The target was an IrrE N-terminal-like domain-containing protein from Candidatus Pacearchaeota.

Target sequence: MGVYQGYQIFMRHHGKVIPLSLQEGHSGFFEVIRSIDIIAIGVNESLTQPEKVKTIIHEFVHLGIEREHIFGDYNSNPFNNMDKNDFTRYEENVESLTQDIYNCQPRFVEHIMQRFLRKD

Starting nanobody (both chains numbered sequentially): QVQLVETGGGLVQAGGSLRLSCAASGSTSSIVFMGWFRQAPGKEREFVATIFIRDGDTYYADSVKGRFTISRDNGKNMVYLQMHSLKPEDTAIYYCAANVYVPNGYKNIETYWGQGTQVTVSS

Structure prediction before any mutation:
């Protein structure tokens, strides 16, 4: 399943979840910061804890699917060059997978919460 | 825009210590990470250390763990690199970097660089 591959890549590259004040309606993003070997996941800090967990899972799904392109040139990445219809379909698929993982994999959900959203 | 100014470089004997400082100015409220890189003659620039500005979380390159400490001041616009047990192979130009949240058309994190400060470790 792509979400676990995304999680593994994130952790291998010093992954950091970053609370940010994003625009209303914008839940999060991932970004590869190659200069410091970090994959950052920005999460809108105004979200509820369940929404933050879903946002992190959503970004792990993206990382898993896009994994062969995220360390290459931005402009040659096919996921950065989709037309509007393809992008909409892609995002709907990612969201569907995210919801399935959130509902059906409670140990992974708890792990995400403990590791990234609670101070240990 | 963020401007970064490094200070504290110089000549030091092997085994010695040195403290580098980096002052950030400009649009500093959006700085997410600050850190240090170095470039020795004939080599590519390499990562040294970084600190997450909001929570103080840090990480280091393996080559400097236990010898170098990155820290920040109360205002969070100053970052320091305390270097101990210096070796000739630590000789390099040391650059401060800031990673800033700046949303644009295709990425959200931009990197700003200082001009660098020379560190020379003699044997």
């Amino acid at each position: 399943m792509g979400v676990y591959q995304g999680y593994q890549i994130f952790m291998r590259h010093h992954g950091k979840v970053i609370p940010l004040s994003l625009q209303e309606g914008h839940s999060g993003f991932f970004e590869v910061i190659r200069s410091i070997d970090i994959i950052a996941i920005g999460v809108n800090e105004s979200l509820t804890q369940p929404e933050k967990v879903k946002t992190i899972i959503h970004e792990f799904v993206h990382l898993g699917i896009e994994r062969e392109h995220i360390f290459g040139d931005y402009n040659s990445n096919p996921f950065n060059n989709m037309d509007k219809n393809d992008f909409t379909r892609y995002e709907e698929n990612v969201e569907s997978l995210t919801q399935d993982i959130y509902n059906c994999q409670p140990r992974f959900v708890e792990h995400i919460m403990q590791r990234f959203l609670r101070k240990d | 825009q963020v401007q970064l100014v490094e200070t504290g470089g110089g000549l030091v004997q092997a085994g010695g210590s040195l403290r580098l400082s980096c002052a950030a100015s400009g649009s500093t409220s959006s700085i997410v990470f600050m850190g240090w890189f170095r470039q020795a003659p004939g080599k590519e620039r390499e990562f040294v250390a970084t600190i997450f500005i909001r929570d103080g979380d840090t990480y280091y390159a393996d080559s400097v763990k236990g010898r170098f400490t990155i820290s920040r001041d109360n205002g969070k616009n100053m970052v320091y690199l305390q270097m101990h047990s210096l070796k000739p192979e630590d000789t390099a130009i040391y650059y401060c970097a800031a990673n800033v949240y700046v949303p644009n058309g295709y990425k959200n994190i931009e990197t700003y660089w200082g001009q660098g400060t020379q560190v020379t470790v003699s044997s």

All structures and binding outcomes here are computed predictions, and none was checked by experiment.

## Mutant 1: Y59V

The predicted effect of Y59V, in CDR2, was favorable for binding. The original tyrosine packed against target I38, whereas the valine sat against target H14. Elsewhere, binder T50 picked up contact with target I36, and binder N99 formed a hydrogen bond to target S35. My reading is that a smaller aliphatic side chain let the neighboring residues settle closer to the target than the bulky ring had. Y59V became the baseline.

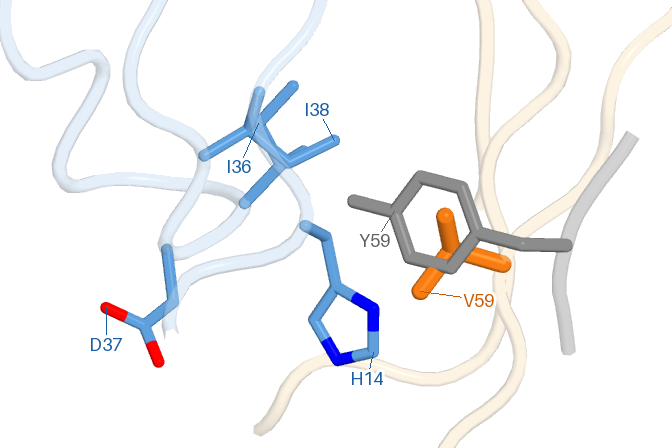
Y59V near target H14, I36, D37 and I38, with the old side chain in gray, the new one in orange and target residues in blue. The close-ups each come from a single predicted structure, whose polar contacts are dashed; some don't hold up in repeat predictions, and the text doesn't count them.

## Mutant 2: Y101I

Against the baseline, the Y101I variant lost heavily on predicted affinity. The CDR3 tyrosine had lain across a hydrophobic patch made of target L20, L22 and F29, of which isoleucine reached only L20. Binder Y106 also came away from target Y74. Isoleucine is hydrophobic enough for such a patch, so the likely problem was its shape, since a short, branched chain cannot cover the same area as a flat ring. Y101 stayed.

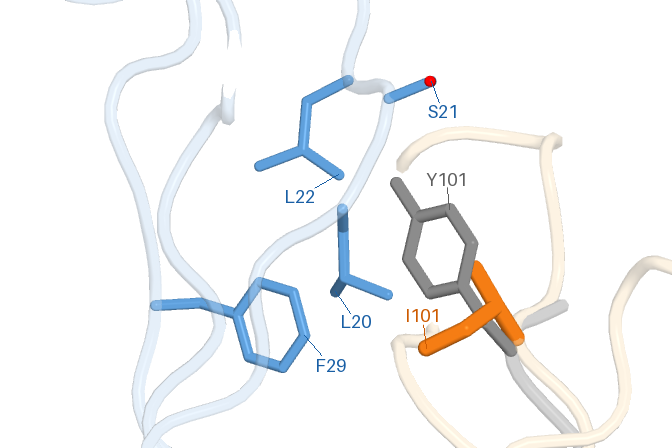
Y101I beside target L20, S21, L22 and F29.

## Mutant 3: K107G

K107G, in CDR3, came out with a predicted loss in affinity. The lysine only grazed target E31, as did the glycine, so the direct contacts explained little. Further off, binder D57 gained packing against target K16, while binder R54 lost its salt bridge to target E45. Glycine may have loosened the loop, or removing a positive charge near a glutamate may have cost some attraction. The lysine was kept.

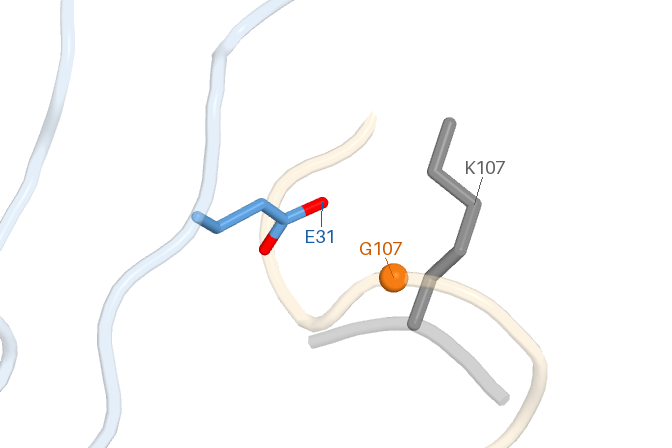
K107G next to target E31.

## Mutant 4: N99M

N99M was predicted to be unfavorable for binding. This CDR3 asparagine both rested on target I33 and hydrogen-bonded to target S35. Methionine did neither and leaned on target I36 instead, while binder F33 traded its contact with target K16 for one with I18. A new hydrophobic contact apparently did not make up for a well-placed amide, and the baseline kept N99.

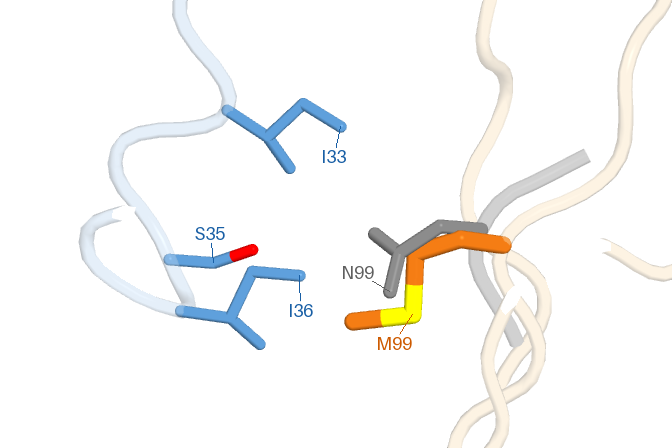
N99M among target I33, S35 and I36.

## Mutant 5: T111S

The T111S variant fell far behind the baseline in modelled affinity. Threonine at this CDR3 position had hydrogen-bonded to target S35, but serine made no lasting contact with the target. The bond from binder N99 to S35 disappeared too, along with the packing of binder F33 on target K16. Serine retains the hydroxyl and lacks only a methyl group, which suggests that some nonpolar bulk here helped hold the surrounding interface in place. The edit was dropped.

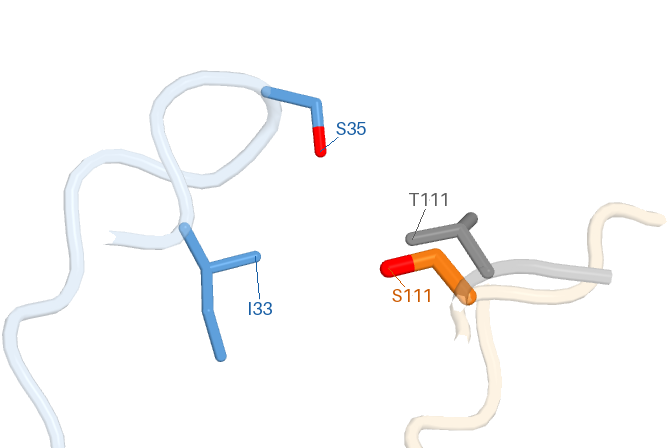
T111S with target I33 and S35.

## Mutant 6: N99S

For N99S, the prediction was a loss in affinity. Serine kept neither the asparagine's packing on target I33 nor its hydrogen bond to target S35, and found no stable partner of its own. Binder F33 lost target K16, and framework residue F37 of the binder lost target S35. With methionine longer and nonpolar, and serine polar but shorter, the site seemed to need asparagine's combination of reach and hydrogen bonding. N99 remained.

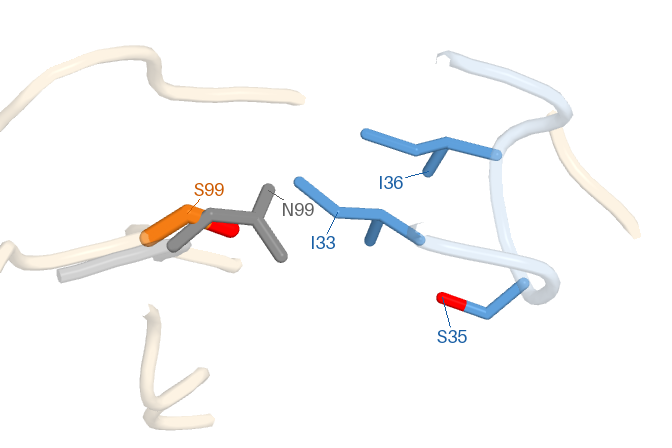
N99S alongside target I33, S35 and I36.

## Mutant 7: Y101V

The computed effect of Y101V was strongly unfavorable for binding. Like isoleucine, valine touched target L20 and gave up the tyrosine's contacts with L22 and F29. This time the hydrogen bond between binder N99 and target S35 was also lost. Both branched aliphatic replacements left the same part of the patch uncovered, supporting the idea that it needed a broad side chain. The tyrosine was retained.

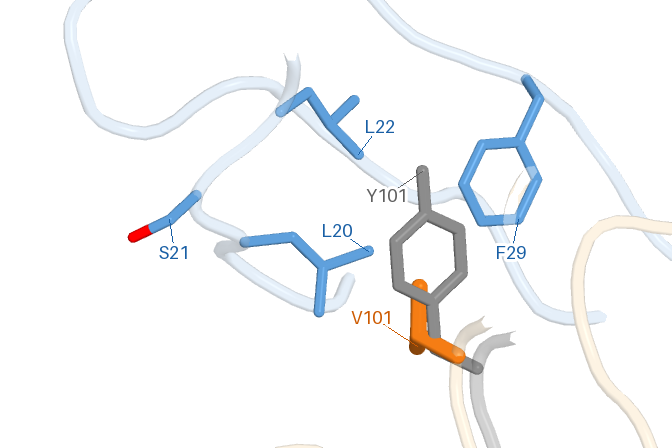
Y101V facing target L20, S21, L22 and F29.

## Mutant 8: V59L

Compared with the baseline, V59L won on predicted affinity. Leucine kept the valine's contact with target H14 and also reached target I38, which the starting tyrosine had touched. One extra carbon and a branch point further from the backbone probably let it span both residues without the bulk of a ring. L59 was carried forward in the new baseline.

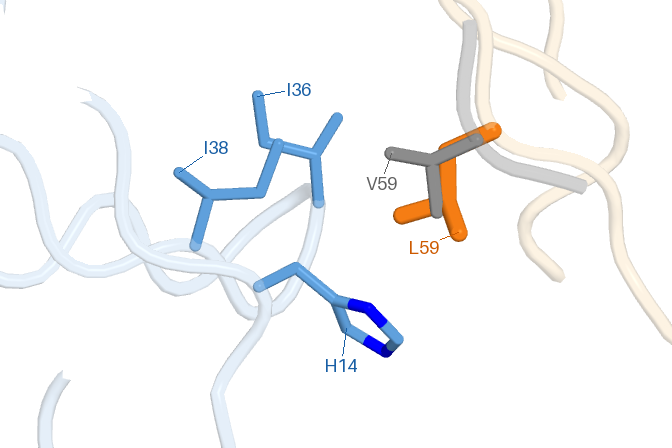
V59L near target H14, I36 and I38.

## Mutant 9: F33K

F33K, in CDR1, brought a large predicted loss in affinity. The phenylalanine had nestled among target K16, I33, I36 and I38. With lysine, the complex could not be modelled reliably, so there were no trustworthy new contacts to compare. Putting a positive charge among isoleucines and beside another lysine would be expected to cost both desolvation and repulsion. The baseline was unchanged.

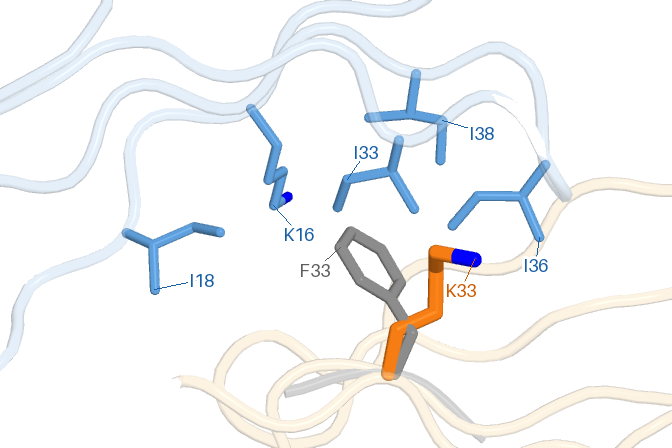
F33K laid onto the earlier design's pose, with target K16, I18, I33, I36 and I38.

## Mutant 10: T111L

T111L was predicted to be neutral for binding. In the current baseline the threonine merely brushed target S35, and leucine did the same. The hydroxyl was therefore apparently dispensable in this background. Set beside the serine result, this pointed to side-chain bulk mattering more than hydrogen bonding at this position. With no clear gain, T111 stayed in the baseline.

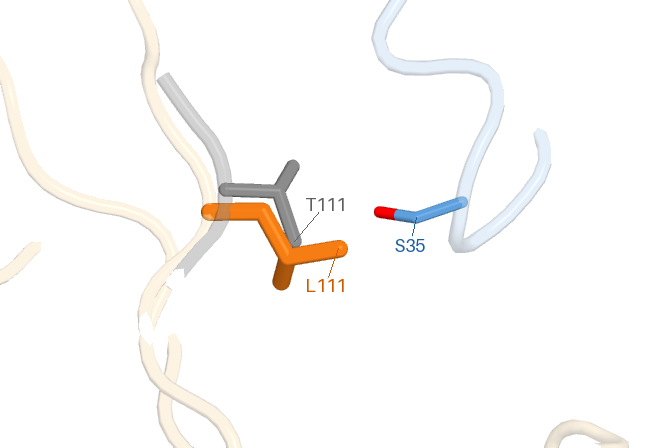
T111L beside target S35.

## Mutant 11: F33Y

Against the baseline, F33Y lost by a wide margin on predicted affinity. Tyrosine held on to target I33 but lost the phenylalanine's contacts with K16, I36 and I38. Binder F52 gained contact with target I38, but binder L59 left target H14, binder N99 lost its bond to target S35, and binder I109 lost its backbone hydrogen bond to target E31.

That was a lot of disruption for one added hydroxyl. The site probably had neither room nor a partner for a polar group, so the ring shifted and disturbed its neighbors. F33 was kept.

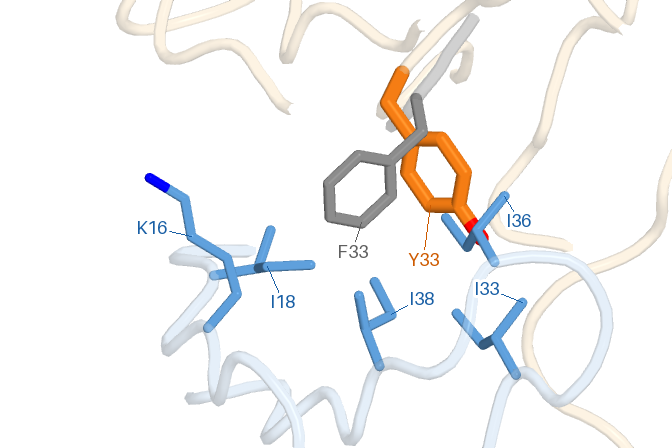
F33Y among target K16, I18, I33, I36 and I38.

## Mutant 12: D57E

D57E, in CDR2, gave essentially no change in predicted affinity. Aspartate and glutamate both formed a salt bridge with target K16. A lysine side chain is long and flexible, so it could presumably meet the carboxylate at either distance. The baseline kept D57.

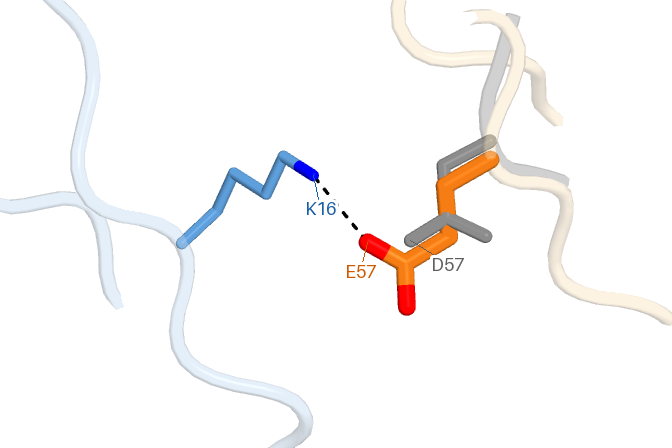
D57E with target K16.

## Mutant 13: V32L+T111L

Together, V32L+T111L were predicted to favor binding. In CDR1, leucine packed on target I18 as the valine had, while L111 now rested properly against target S35, which the threonine had only skimmed. The gain came even though binder R54 lost its packing on target P19 and its salt bridge to target E45.

T111L alone had been neutral on this same baseline, so the improvement probably came from V32L or from the two edits acting together. A larger hydrophobic side chain may have fitted more snugly against target I18, but V32L was never tried by itself. Both edits entered the baseline.

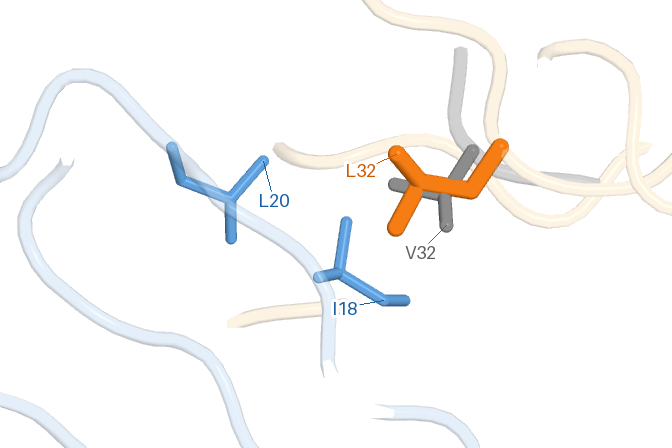
V32L near target I18 and L20.

## Mutant 14: F33I+F52W

The F33I+F52W variant trailed the baseline badly in computed affinity. Isoleucine kept only target I36 from the phenylalanine's site, losing K16, I33 and I38. In CDR2, tryptophan packed on target K16 and I18 just as F52 had. Binder N99 also lost its hold on target I33 and S35. The contacts and the earlier results at position 33 made F33I the likelier cause, although the two edits were not separated. Neither was kept.

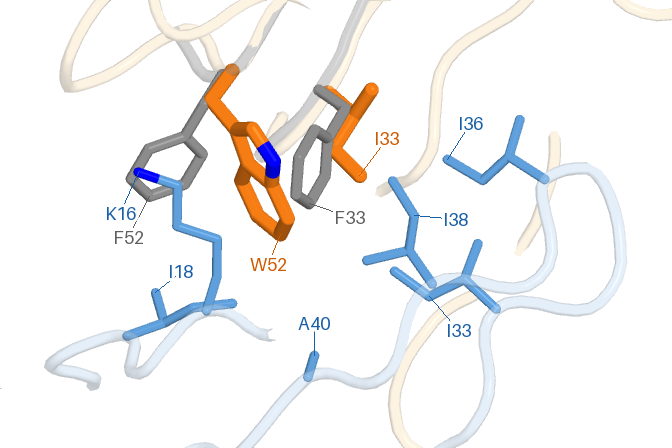
F33I+F52W with target K16, I18, I33, I36, I38 and A40.

## Mutant 15: Y106F+L111R

Y106F+L111R, both in CDR3, produced a predicted loss in affinity. Phenylalanine preserved the tyrosine's packing on target Y74, and arginine replaced the leucine's packing on target S35 with a hydrogen bond. Binder R54 regained target P19 and E45, and binder F52 picked up target I38. However, binder F33 lost target K16 and I38, and binder T50 lost target I36.

The added polar contacts seemingly did not compensate for poorer packing around F33. Neither edit could be blamed individually, and both were dropped.

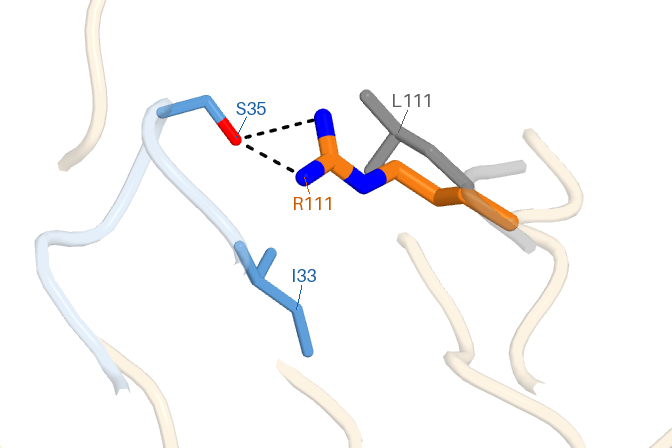
L111R next to target I33 and S35.

## The final design

The best design overall was mutant 13, which differed from the start by V32L+Y59L+T111L. It was predicted to bind far better than the starting nanobody, and its interface was modelled with confidence.

Final sequence: QVQLVETGGGLVQAGGSLRLSCAASGSTSSILFMGWFRQAPGKEREFVATIFIRDGDTLYADSVKGRFTISRDNGKNMVYLQMHSLKPEDTAIYYCAANVYVPNGYKNIELYWGQGTQVTVSS

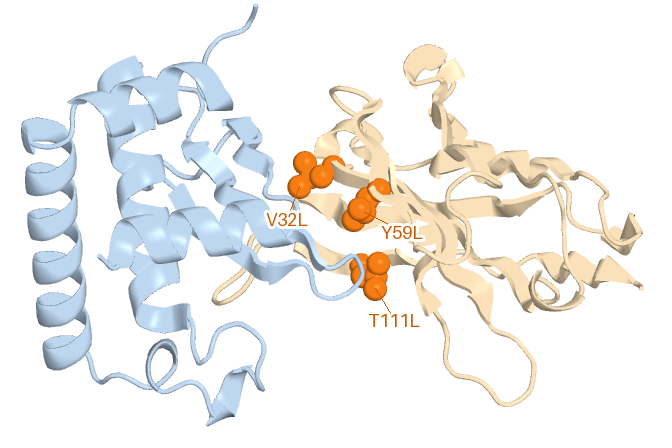
The whole final complex, with the target in pale blue, the binder in pale orange and the side chains that differ from the start as orange spheres.

## What this target wants

The predictions favored two aromatic anchors on the binder: F33 against target K16, I33, I36 and I38, and Y101 across target L20, L22 and F29. Around them, they favored leucine at binder position 59 to span target H14 and I38, and the pairing of L32 on target I18 with L111 on target S35. Binder F37, F47 and T50 on target I36, F52 on target K16 and I18, and Y106 on target Y74 completed the packing, though none was varied alone.

On the polar side, the models preferred asparagine at binder position 99 for target S35 and accepted either acid at 57 for target K16, which also paired with binder D55. Binder N108 and I109 made backbone hydrogen bonds to target E31 and were left untested. The salt bridge from binder R54 to target E45 appeared dispensable.

The binder edits to avoid, going by the predictions, were a charge or hydroxyl at 33, short branched side chains at 101, methionine or serine at 99, glycine at 107 and serine at 111. The predicted gains all came from adjusting aliphatic side chains while leaving the aromatic anchors intact.